# Side-chain changes at the interface of a minibinder with MurF

The starting design is a 91-residue minibinder that rests its first and fourth helices against MurF, the UDP-N-acetylmuramoylalanyl-D-glutamyl-2,6-diaminopimelate-D-alanyl-D-alanyl ligase of Actinomycetes. All structures and effects on binding described here are computed rather than measured.

Target sequence: MTVIDDAYNANPDSMRAGLQALAWIAHQPEATRRSWAVLGEMAELGEDAIAEHDRIGRLAVRLDVSRLVVVGTGRSISAMHHGAVLEGAWGSGEATADHGADRTAVNVADGDAALALLRAELRPGDVVLVKASNAAGLGAVADALVADDTCGSVRP

Starting binder sequence: GPIRITPNFPIESFKKFLKKYVPEKTAKVFEELMEELRKKAKEKNGVVEISREEFIEKLRKIFKKRGIKPSRSDLEMGMYIYVMLVLLQNQ

The two are predicted to dock like this:
Amino acid sequence: MTVIDDAYNANPDSMRAGLQALAWIAHQPEATRRSWAVLGEMAELGEDAIAEHDRIGRLAVRLDVSRLVVVGTGRSISAMHHGAVLEGAWGSGEATADHGADRTAVNVADGDAALALLRAELRPGDVVLVKASNAAGLGAVADALVADDTCGSVRP
Amino acid sequence: GPIRITPNFPIESFKKFLKKYVPEKTAKVFEELMEELRKKAKEKNGVVEISREEFIEKLRKIFKKRGIKPSRSDLEMGMYIYVMLVLLQNQ
Repeated sequence: MTVIDDAYNANPDSMRAGLQALAWIAHQPEATRRSWAVLGEMAELGEDAIAEHDRIGRLAVRLDVSRLVVVGTGRSISAMHHGAVLEGAWGSGEATADHGADRTAVNVADGDAALALLRAELRPGDVVLVKASNAAGLGAVADALVADDTCGSVRP
Repeated sequence: GPIRITPNFPIESFKKFLKKYVPEKTAKVFEELMEELRKKAKEKNGVVEISREEFIEKLRKIFKKRGIKPSRSDLEMGMYIYVMLVLLQNQ
């Protein structure tokens, strides 16, 4: 798997750039891979916070990101998750129903819950973007994923 | 570590990405950098290796040469373009 660790700075422009890069990298016509966006709260948006988080959730779906994991609690995080569901992602993480698109959006309470989900569901070849403001504390998720990939590579 | 730019870099796909998501003036800066690196690779009959720091430095020089003060958004996209290049070489 490939991890793009940007868990220390997030604003609407950088979120869009990151998601666009993720989609381009993962969705090459010759070698399509699953794309994961593990996103936390953006900081310092003031009154625009709800709308901007909603827009990011919807963008992930429009870019055909395979798995959106929205990390945290509060109205901004709920808006991101709900925006993705309204745009067409499956909101429960239940992918057993075949709707023709394997796009899911789930909300988990914190980085530990996110890491547990990722360890259970990541596959070789998956591309993972981890992105949030530094205050969201997702650096540990990215670090753990990188360490897991290294340990997995050296096992006989 | 450093990325390796070859003459077969998928420049047309990259230009389509830039055209879709990046303002034209900024897109021209990124295109110029990639064309410069491709040209150097052709001249050396191989590859050009470039570190993250060298990539950002060259990018800033092209912005300055064109009289463009890069926005925060321009710099964020530049950092993600470097990530895209690193990941392409590992495919």

Helix 4 supplies most of the interface. Its Ser73, Glu76 and Met77 meet target Asp13, Ser14 and Ala17, respectively, and its Tyr80 hydrogen-bonds to target Asp6. Further along, binder Met84, Leu87 and Leu88 cover a largely nonpolar surface formed by target Thr2, Ile4, Ala21, Trp24 and Ile25. From helix 1, Ser13 hydrogen-bonds to target Trp24, while Phe17 and Tyr21 lie across target Gln20, Trp24 and Leu63. Each step changes the binder, beginning from the best design so far.

1. Changing phenylalanine 17 to tyrosine and glutamate 76 to aspartate lowers predicted affinity. Phe17 originally lies against target Gln20 and Trp24, and Glu76 against target Ser14, but the variant cannot be placed reliably. Either the added hydroxyl or the shorter acidic side chain could be responsible, and neither is kept.

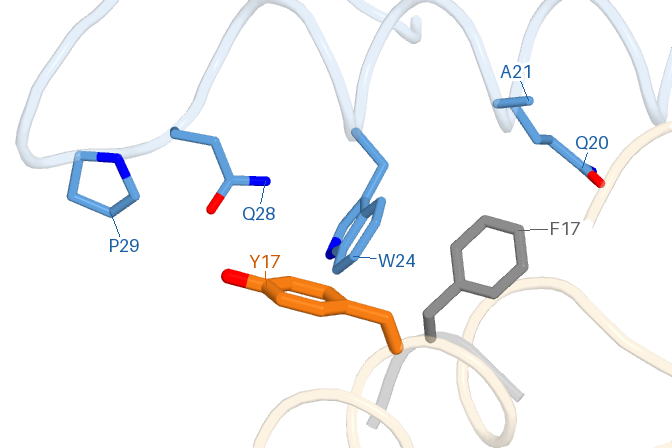
Phenylalanine 17 to tyrosine, overlaid on the earlier pose near target Gln20 and Trp24, with the old side chain gray, the new one orange and target residues blue. Only one of the repeated predictions is pictured each time, with dashes for its possible hydrogen bonds; only those that persist from model to model count as bonds in the text.

2. With tyrosine 80 changed to histidine, the modelled interface deteriorates sharply. Besides bonding to target Asp6, the tyrosine fits against target Ala17, Gly18, Ala21 and Leu129. Histidine yields no dependable pose, perhaps because its smaller, more polar ring cannot both cover this surface and reach the aspartate.

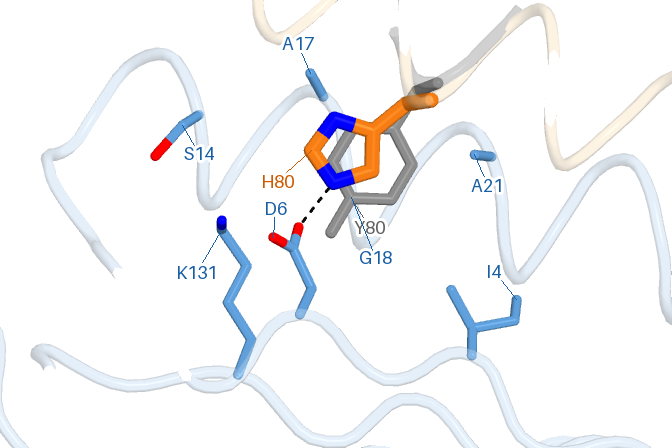
Tyrosine 80 to histidine, beside target Asp6, Ala17, Gly18 and Ala21.

3. Predicted affinity is far lower when the change is tyrosine 80 to leucine. Leucine is hydrophobic but has neither a flat ring nor a hydroxyl to offer target Asp6, and the binder's position becomes uncertain. Nonpolar character alone appears insufficient here.

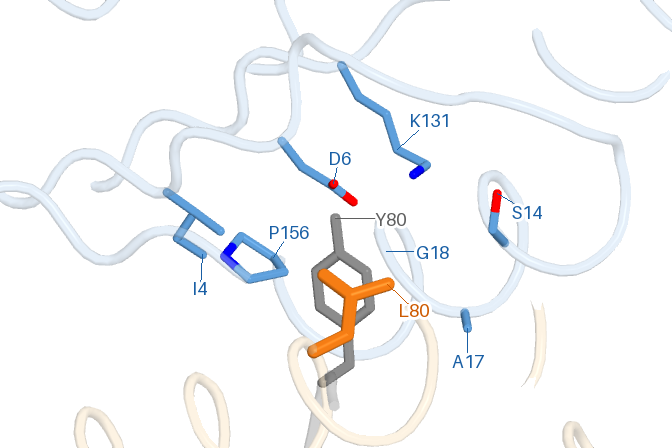
Tyrosine 80 to leucine, with target Asp6, Ala17 and Gly18.

4. Changing tyrosine 80 to threonine also makes predicted affinity much lower. Threonine has a hydroxyl, but holds it close to the backbone, and no reliable complex emerges. Together, the three replacements suggest that the site needs a broad ring with a hydrogen-bond donor at its far end. Tyr80 stays.

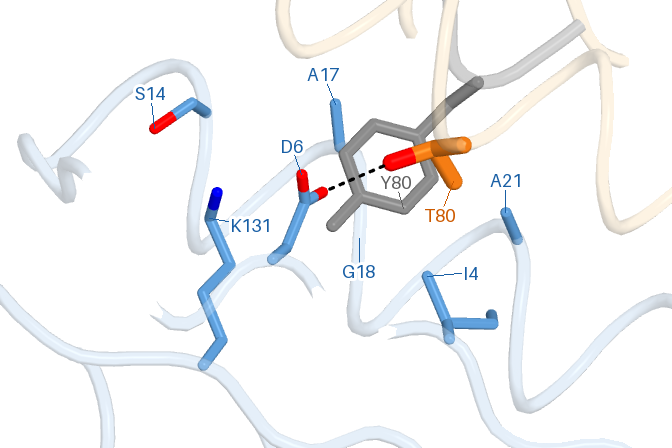
Tyrosine 80 to threonine, near target Asp6, Gly18 and Ala21.

5. This step changes tyrosine 21 to isoleucine, valine 83 to alanine and leucine 87 to tyrosine, and the modelled interface deteriorates severely. Beforehand, Tyr21 meets target Gln20 and Leu63, Val83 grazes target Ile4, and Leu87 covers target Thr2, Ile4 and Ile25. The new contacts cannot be trusted, nor the loss assigned to one change. The starting design remains the best so far.

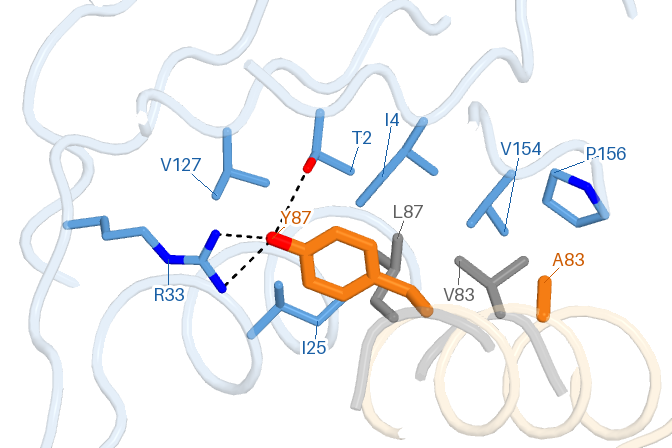
Leucine 87 to tyrosine and valine 83 to alanine, with target Thr2, Ile4 and Ile25.

6. Changing phenylalanine 14 to leucine and asparagine 90 to glutamine makes predicted affinity much higher. Position 14, in helix 1, only brushes target Trp24 with either side chain, and position 90, at the end of helix 4, has no consistent partner before or after. These contacts do not explain the gain. Both changes are carried forward.

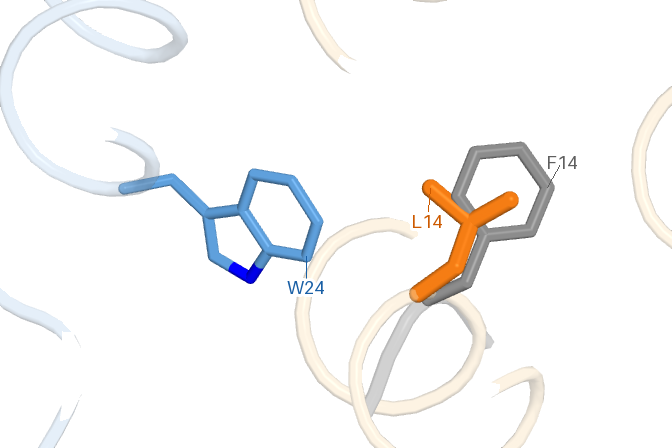
Phenylalanine 14 to leucine, beside target Trp24.

7. When serine 13 changes to isoleucine, glutamate 76 to leucine and leucine 87 to lysine, predicted affinity is far lower. In the best design so far, Ser13 lightly touches target Trp24, Glu76 hydrogen-bonds to target Asn11, and Leu87 contacts target Thr2, Ile4, Ile25 and Val154. The variant has no convincing placement and is discarded. Losing a polar contact and bringing charge onto a nonpolar patch are both plausible causes.

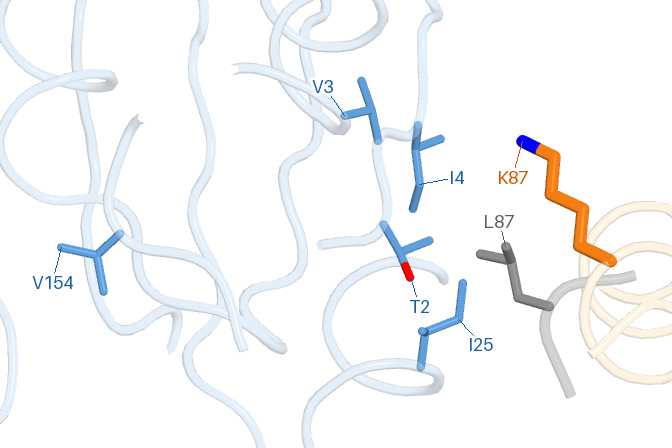
Leucine 87 to lysine, among target Thr2, Ile4, Ile25 and Val154.

8. With valine 29 changed to alanine, serine 73 to alanine and leucine 87 to alanine, the modelled interface improves. Position 29, in helix 2, makes no lasting target contact, and Ala73 meets target Asp13 as the serine does. Of the leucine's partners, Ala87 keeps only target Ile25. Elsewhere, binder Gln90 gains target Gly152, while binder Tyr21 loses target Leu63. A smaller residue at 87 may let the helix end settle closer, although its effect is not isolated. All three alanines are retained.

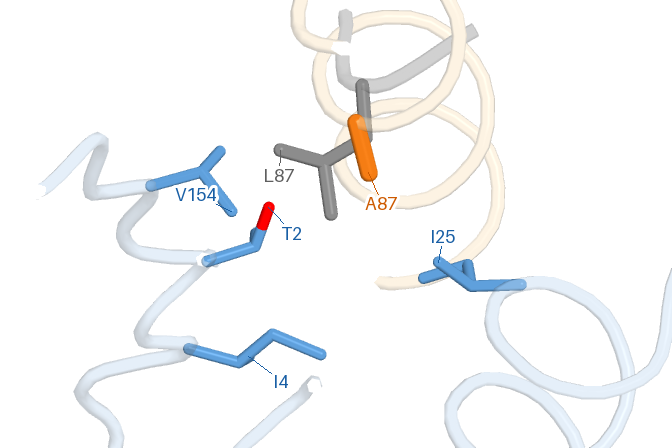
Leucine 87 to alanine, with target Thr2, Ile4, Ile25 and Val154.

9. Changing methionine 84 to glutamine gives a much lower predicted affinity. The methionine nestles among target Ala21, Trp24 and Ile25, whereas the variant finds no well-defined position. Glutamine is similar in length, so the likely problem is a polar amide in hydrophobic surroundings. Met84 is kept.

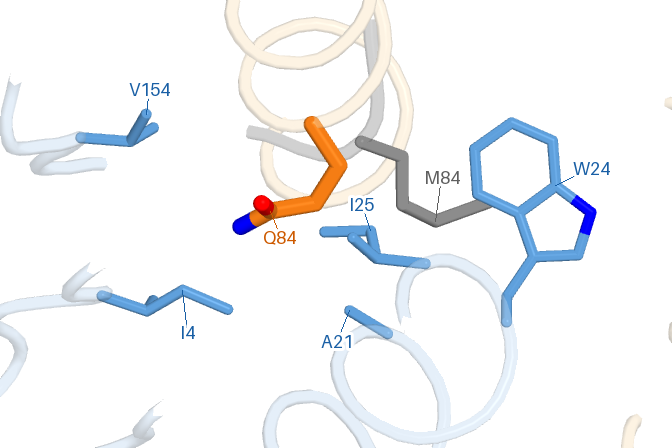
Methionine 84 to glutamine, facing target Ala21, Trp24 and Ile25.

10. After changes of arginine 72 to glutamine, valine 83 to leucine and methionine 84 to alanine, the modelled interface deteriorates. Position 72 loses its faint contact with target Asn9 and Asn11. Leu83 keeps target Val154 and Pro156 but exchanges Ile4 for Arg155, and Ala84 no longer reaches target Ala21. Binder Tyr80 gains a hydrogen bond to target Lys131, while binder Glu76 loses its bond to target Asn11. Poorer filling of the nonpolar centre may outweigh the gains, and the set is dropped.

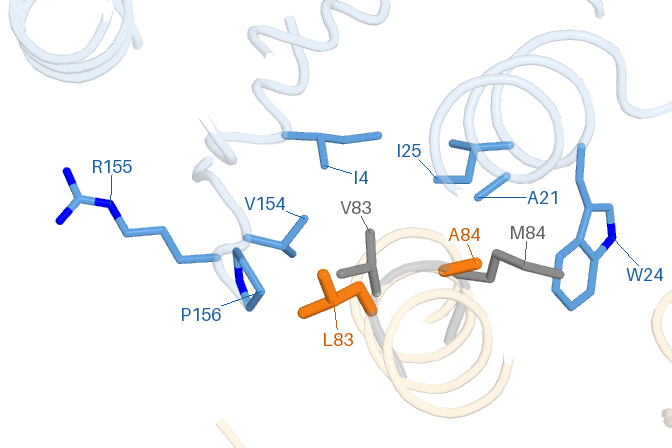
Valine 83 to leucine and methionine 84 to alanine, with target Ile4, Ala21, Trp24 and Val154.

11. Changing methionine 79 to lysine makes predicted affinity higher. Either side chain extends from helix 4 to target Pro156. Nearby, binder Arg72 now contacts target Asn11 and forms a salt bridge with target Asp13, although binder Glu76 loses its bond to Asn11. Lysine's hydrocarbon stem probably preserves the proline contact, and the benefit may come indirectly through the salt bridge. Lys79 joins the best design so far.

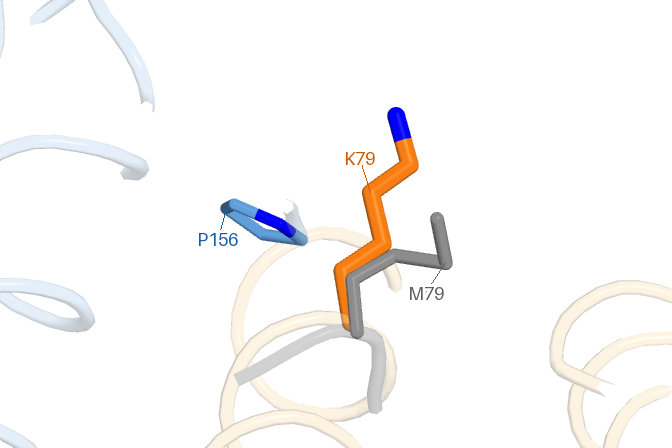
Methionine 79 to lysine, next to target Pro156.

12. Pairing alanine 73 to asparagine with glutamine 91 to lysine lowers predicted affinity. Asn73 still meets target Asp13, while the binder's terminal residue trades contact with target Arg33 for a backbone-to-backbone hydrogen bond with target Met1. Binder Leu88 gains target Gln28, and binder Arg72 loses target Asn11. These mixed shifts offer no clear cause, and neither change is adopted.

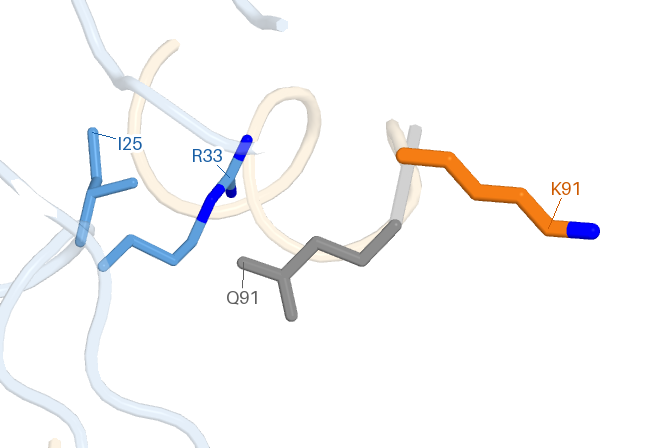
Glutamine 91 to lysine, near target Ile25 and Arg33.

13. Changing glutamate 49 to valine, isoleucine 56 to methionine and tyrosine 82 to tryptophan leaves predicted affinity about the same. The positions lie in strand 2, helix 3 and helix 4, respectively, and none engages the target consistently before or after, which fits the neutral result. The changes are not kept.

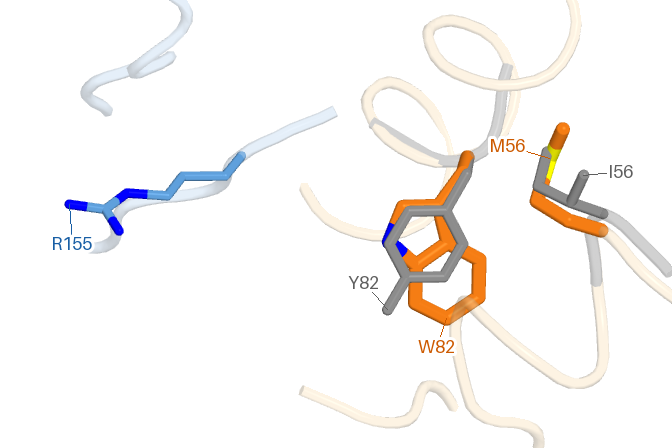
Tyrosine 82 to tryptophan and isoleucine 56 to methionine, with target Arg155.

14. This step changes tyrosine 21 to glutamate, methionine 77 to arginine and alanine 87 to valine, and the modelled interface deteriorates. Tyr21 by now touches target Leu63 again; Glu21 gives up that contact while hydrogen-bonding to target Gln20. Arg77 only skims target Ala17, against which the methionine rests. Val87 adds target Thr2 and binder Arg52 bonds to the backbone of target Arg155, but binder Gln90 loses target Gly152. The new polar contacts may not repay the lost packing, and the variant is set aside.

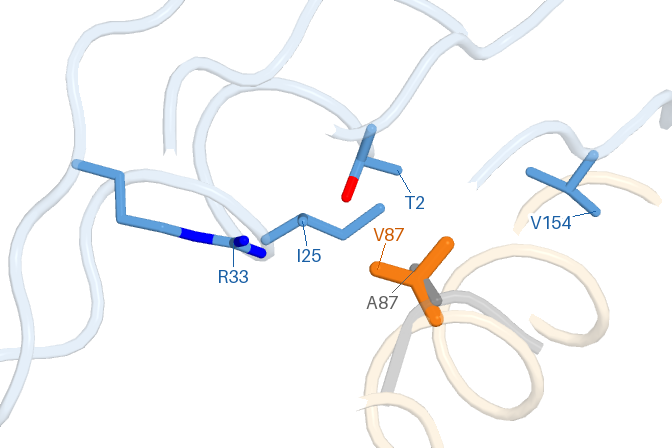
Alanine 87 to valine, beside target Thr2 and Ile25.

15. With proline 7 changed to alanine, tyrosine 21 to phenylalanine and tyrosine 82 to tryptophan, the modelled interface improves. Loop position 7 has no regular target partner in either form, Phe21 retains target Gln20 and Leu63, and Trp82 makes a new, glancing contact with target Arg155. The hydroxyl at 21 thus seems dispensable, but the contacts do not reveal which change helps. All three are carried forward.

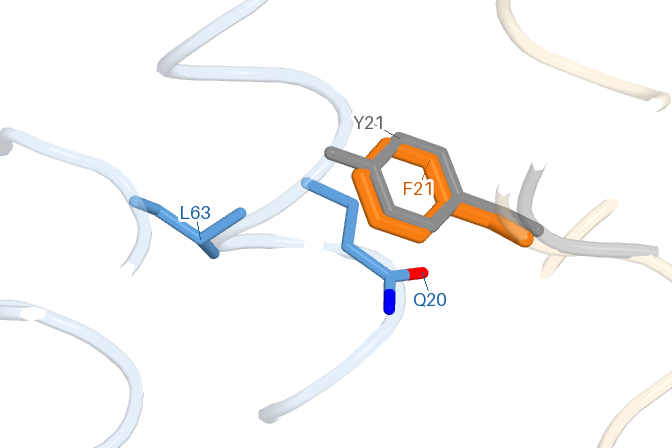
Tyrosine 21 to phenylalanine, with target Gln20 and Leu63.

16. Changing leucine 14 to phenylalanine, the original residue, leaves predicted affinity essentially level. Both side chains make only marginal contact with target Trp24, and Leu14 stays. This points to Gln90 as the source of the gain in step 6, although the surrounding design has since changed.

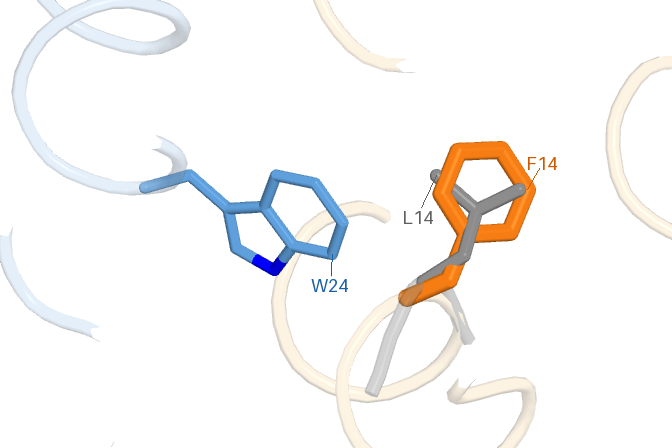
Leucine 14 to phenylalanine, near target Trp24.

17. When valine 83 changes to glycine and alanine 87 to arginine, the modelled interface deteriorates greatly. Val83 otherwise sits among target Ile4, Val154 and Pro156, with Ala87 against target Ile25. The variant cannot be positioned with confidence and is rejected. Glycine removes packing and tends to destabilise helices, while arginine brings bulk and charge to a nonpolar site, so either could contribute.

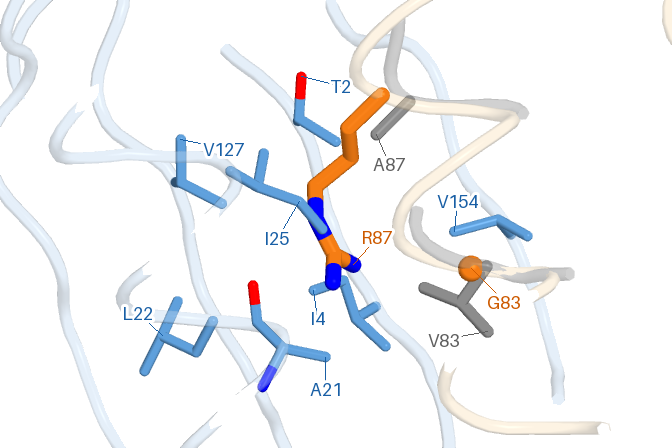
Alanine 87 to arginine and valine 83 to glycine, overlaid on the earlier pose near target Ile4, Ile25 and Val154.

18. Changing methionine 84 to tyrosine and glutamine 90 to asparagine makes predicted affinity far lower. Tyr84 keeps target Trp24 and Ile25 but loses Ala21. Gln90 at this point touches target Gly152 and hydrogen-bonds to the backbone of target Ser153, whereas the shorter Asn90 does neither. Target Trp24 also loses binder Ser13 and Leu88 while gaining binder Lys16. A rigid ring at 84 and reduced reach at 90 may both matter, and neither change is kept.

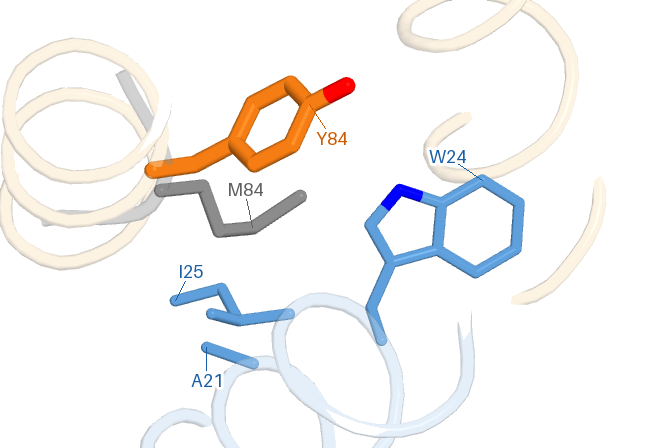
Methionine 84 to tyrosine, facing target Ala21, Trp24 and Ile25.

The best design overall comes from step 15 and has a much higher predicted affinity than the start, with a confidently modelled interface. It carries Ala7, Leu14, Phe21, Ala29, Ala73, Lys79, Trp82, Ala87 and Gln90.

Final binder sequence: GPIRITANFPIESLKKFLKKFVPEKTAKAFEELMEELRKKAKEKNGVVEISREEFIEKLRKIFKKRGIKPSRADLEMGKYIWVMLVALQQQ

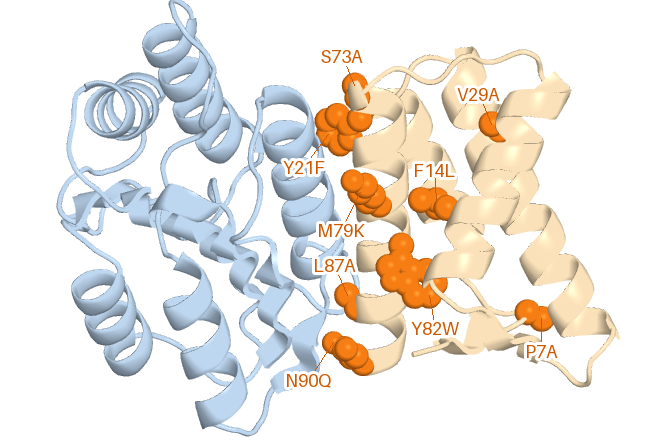
The whole final complex, with the target pale blue, the binder pale orange and side chains that differ from the start as orange spheres.

The predictions favor a binder anchored by helix 4, with tyrosine at 80 to cover target Ala17, Gly18 and Ala21 while bonding to Asp6, and a flexible, nonpolar methionine at 84 against target Ala21, Trp24 and Ile25. Single changes support both choices, as well as lysine at 79, which accompanies a salt bridge from binder Arg72 to target Asp13. Combined changes suggest, less firmly, valine at 83 by target Ile4, a small alanine at 87, and glutamine at 90 to reach the target backbone. They also favor phenylalanines at 17 and 21 along target Gln20, Trp24 and Leu63. The predictions disfavor smaller side chains at 80 and a polar one at 84, and probably also much smaller or bulkier residues at 84, loss of the side chain at 83, and bulk or positive charge at 87.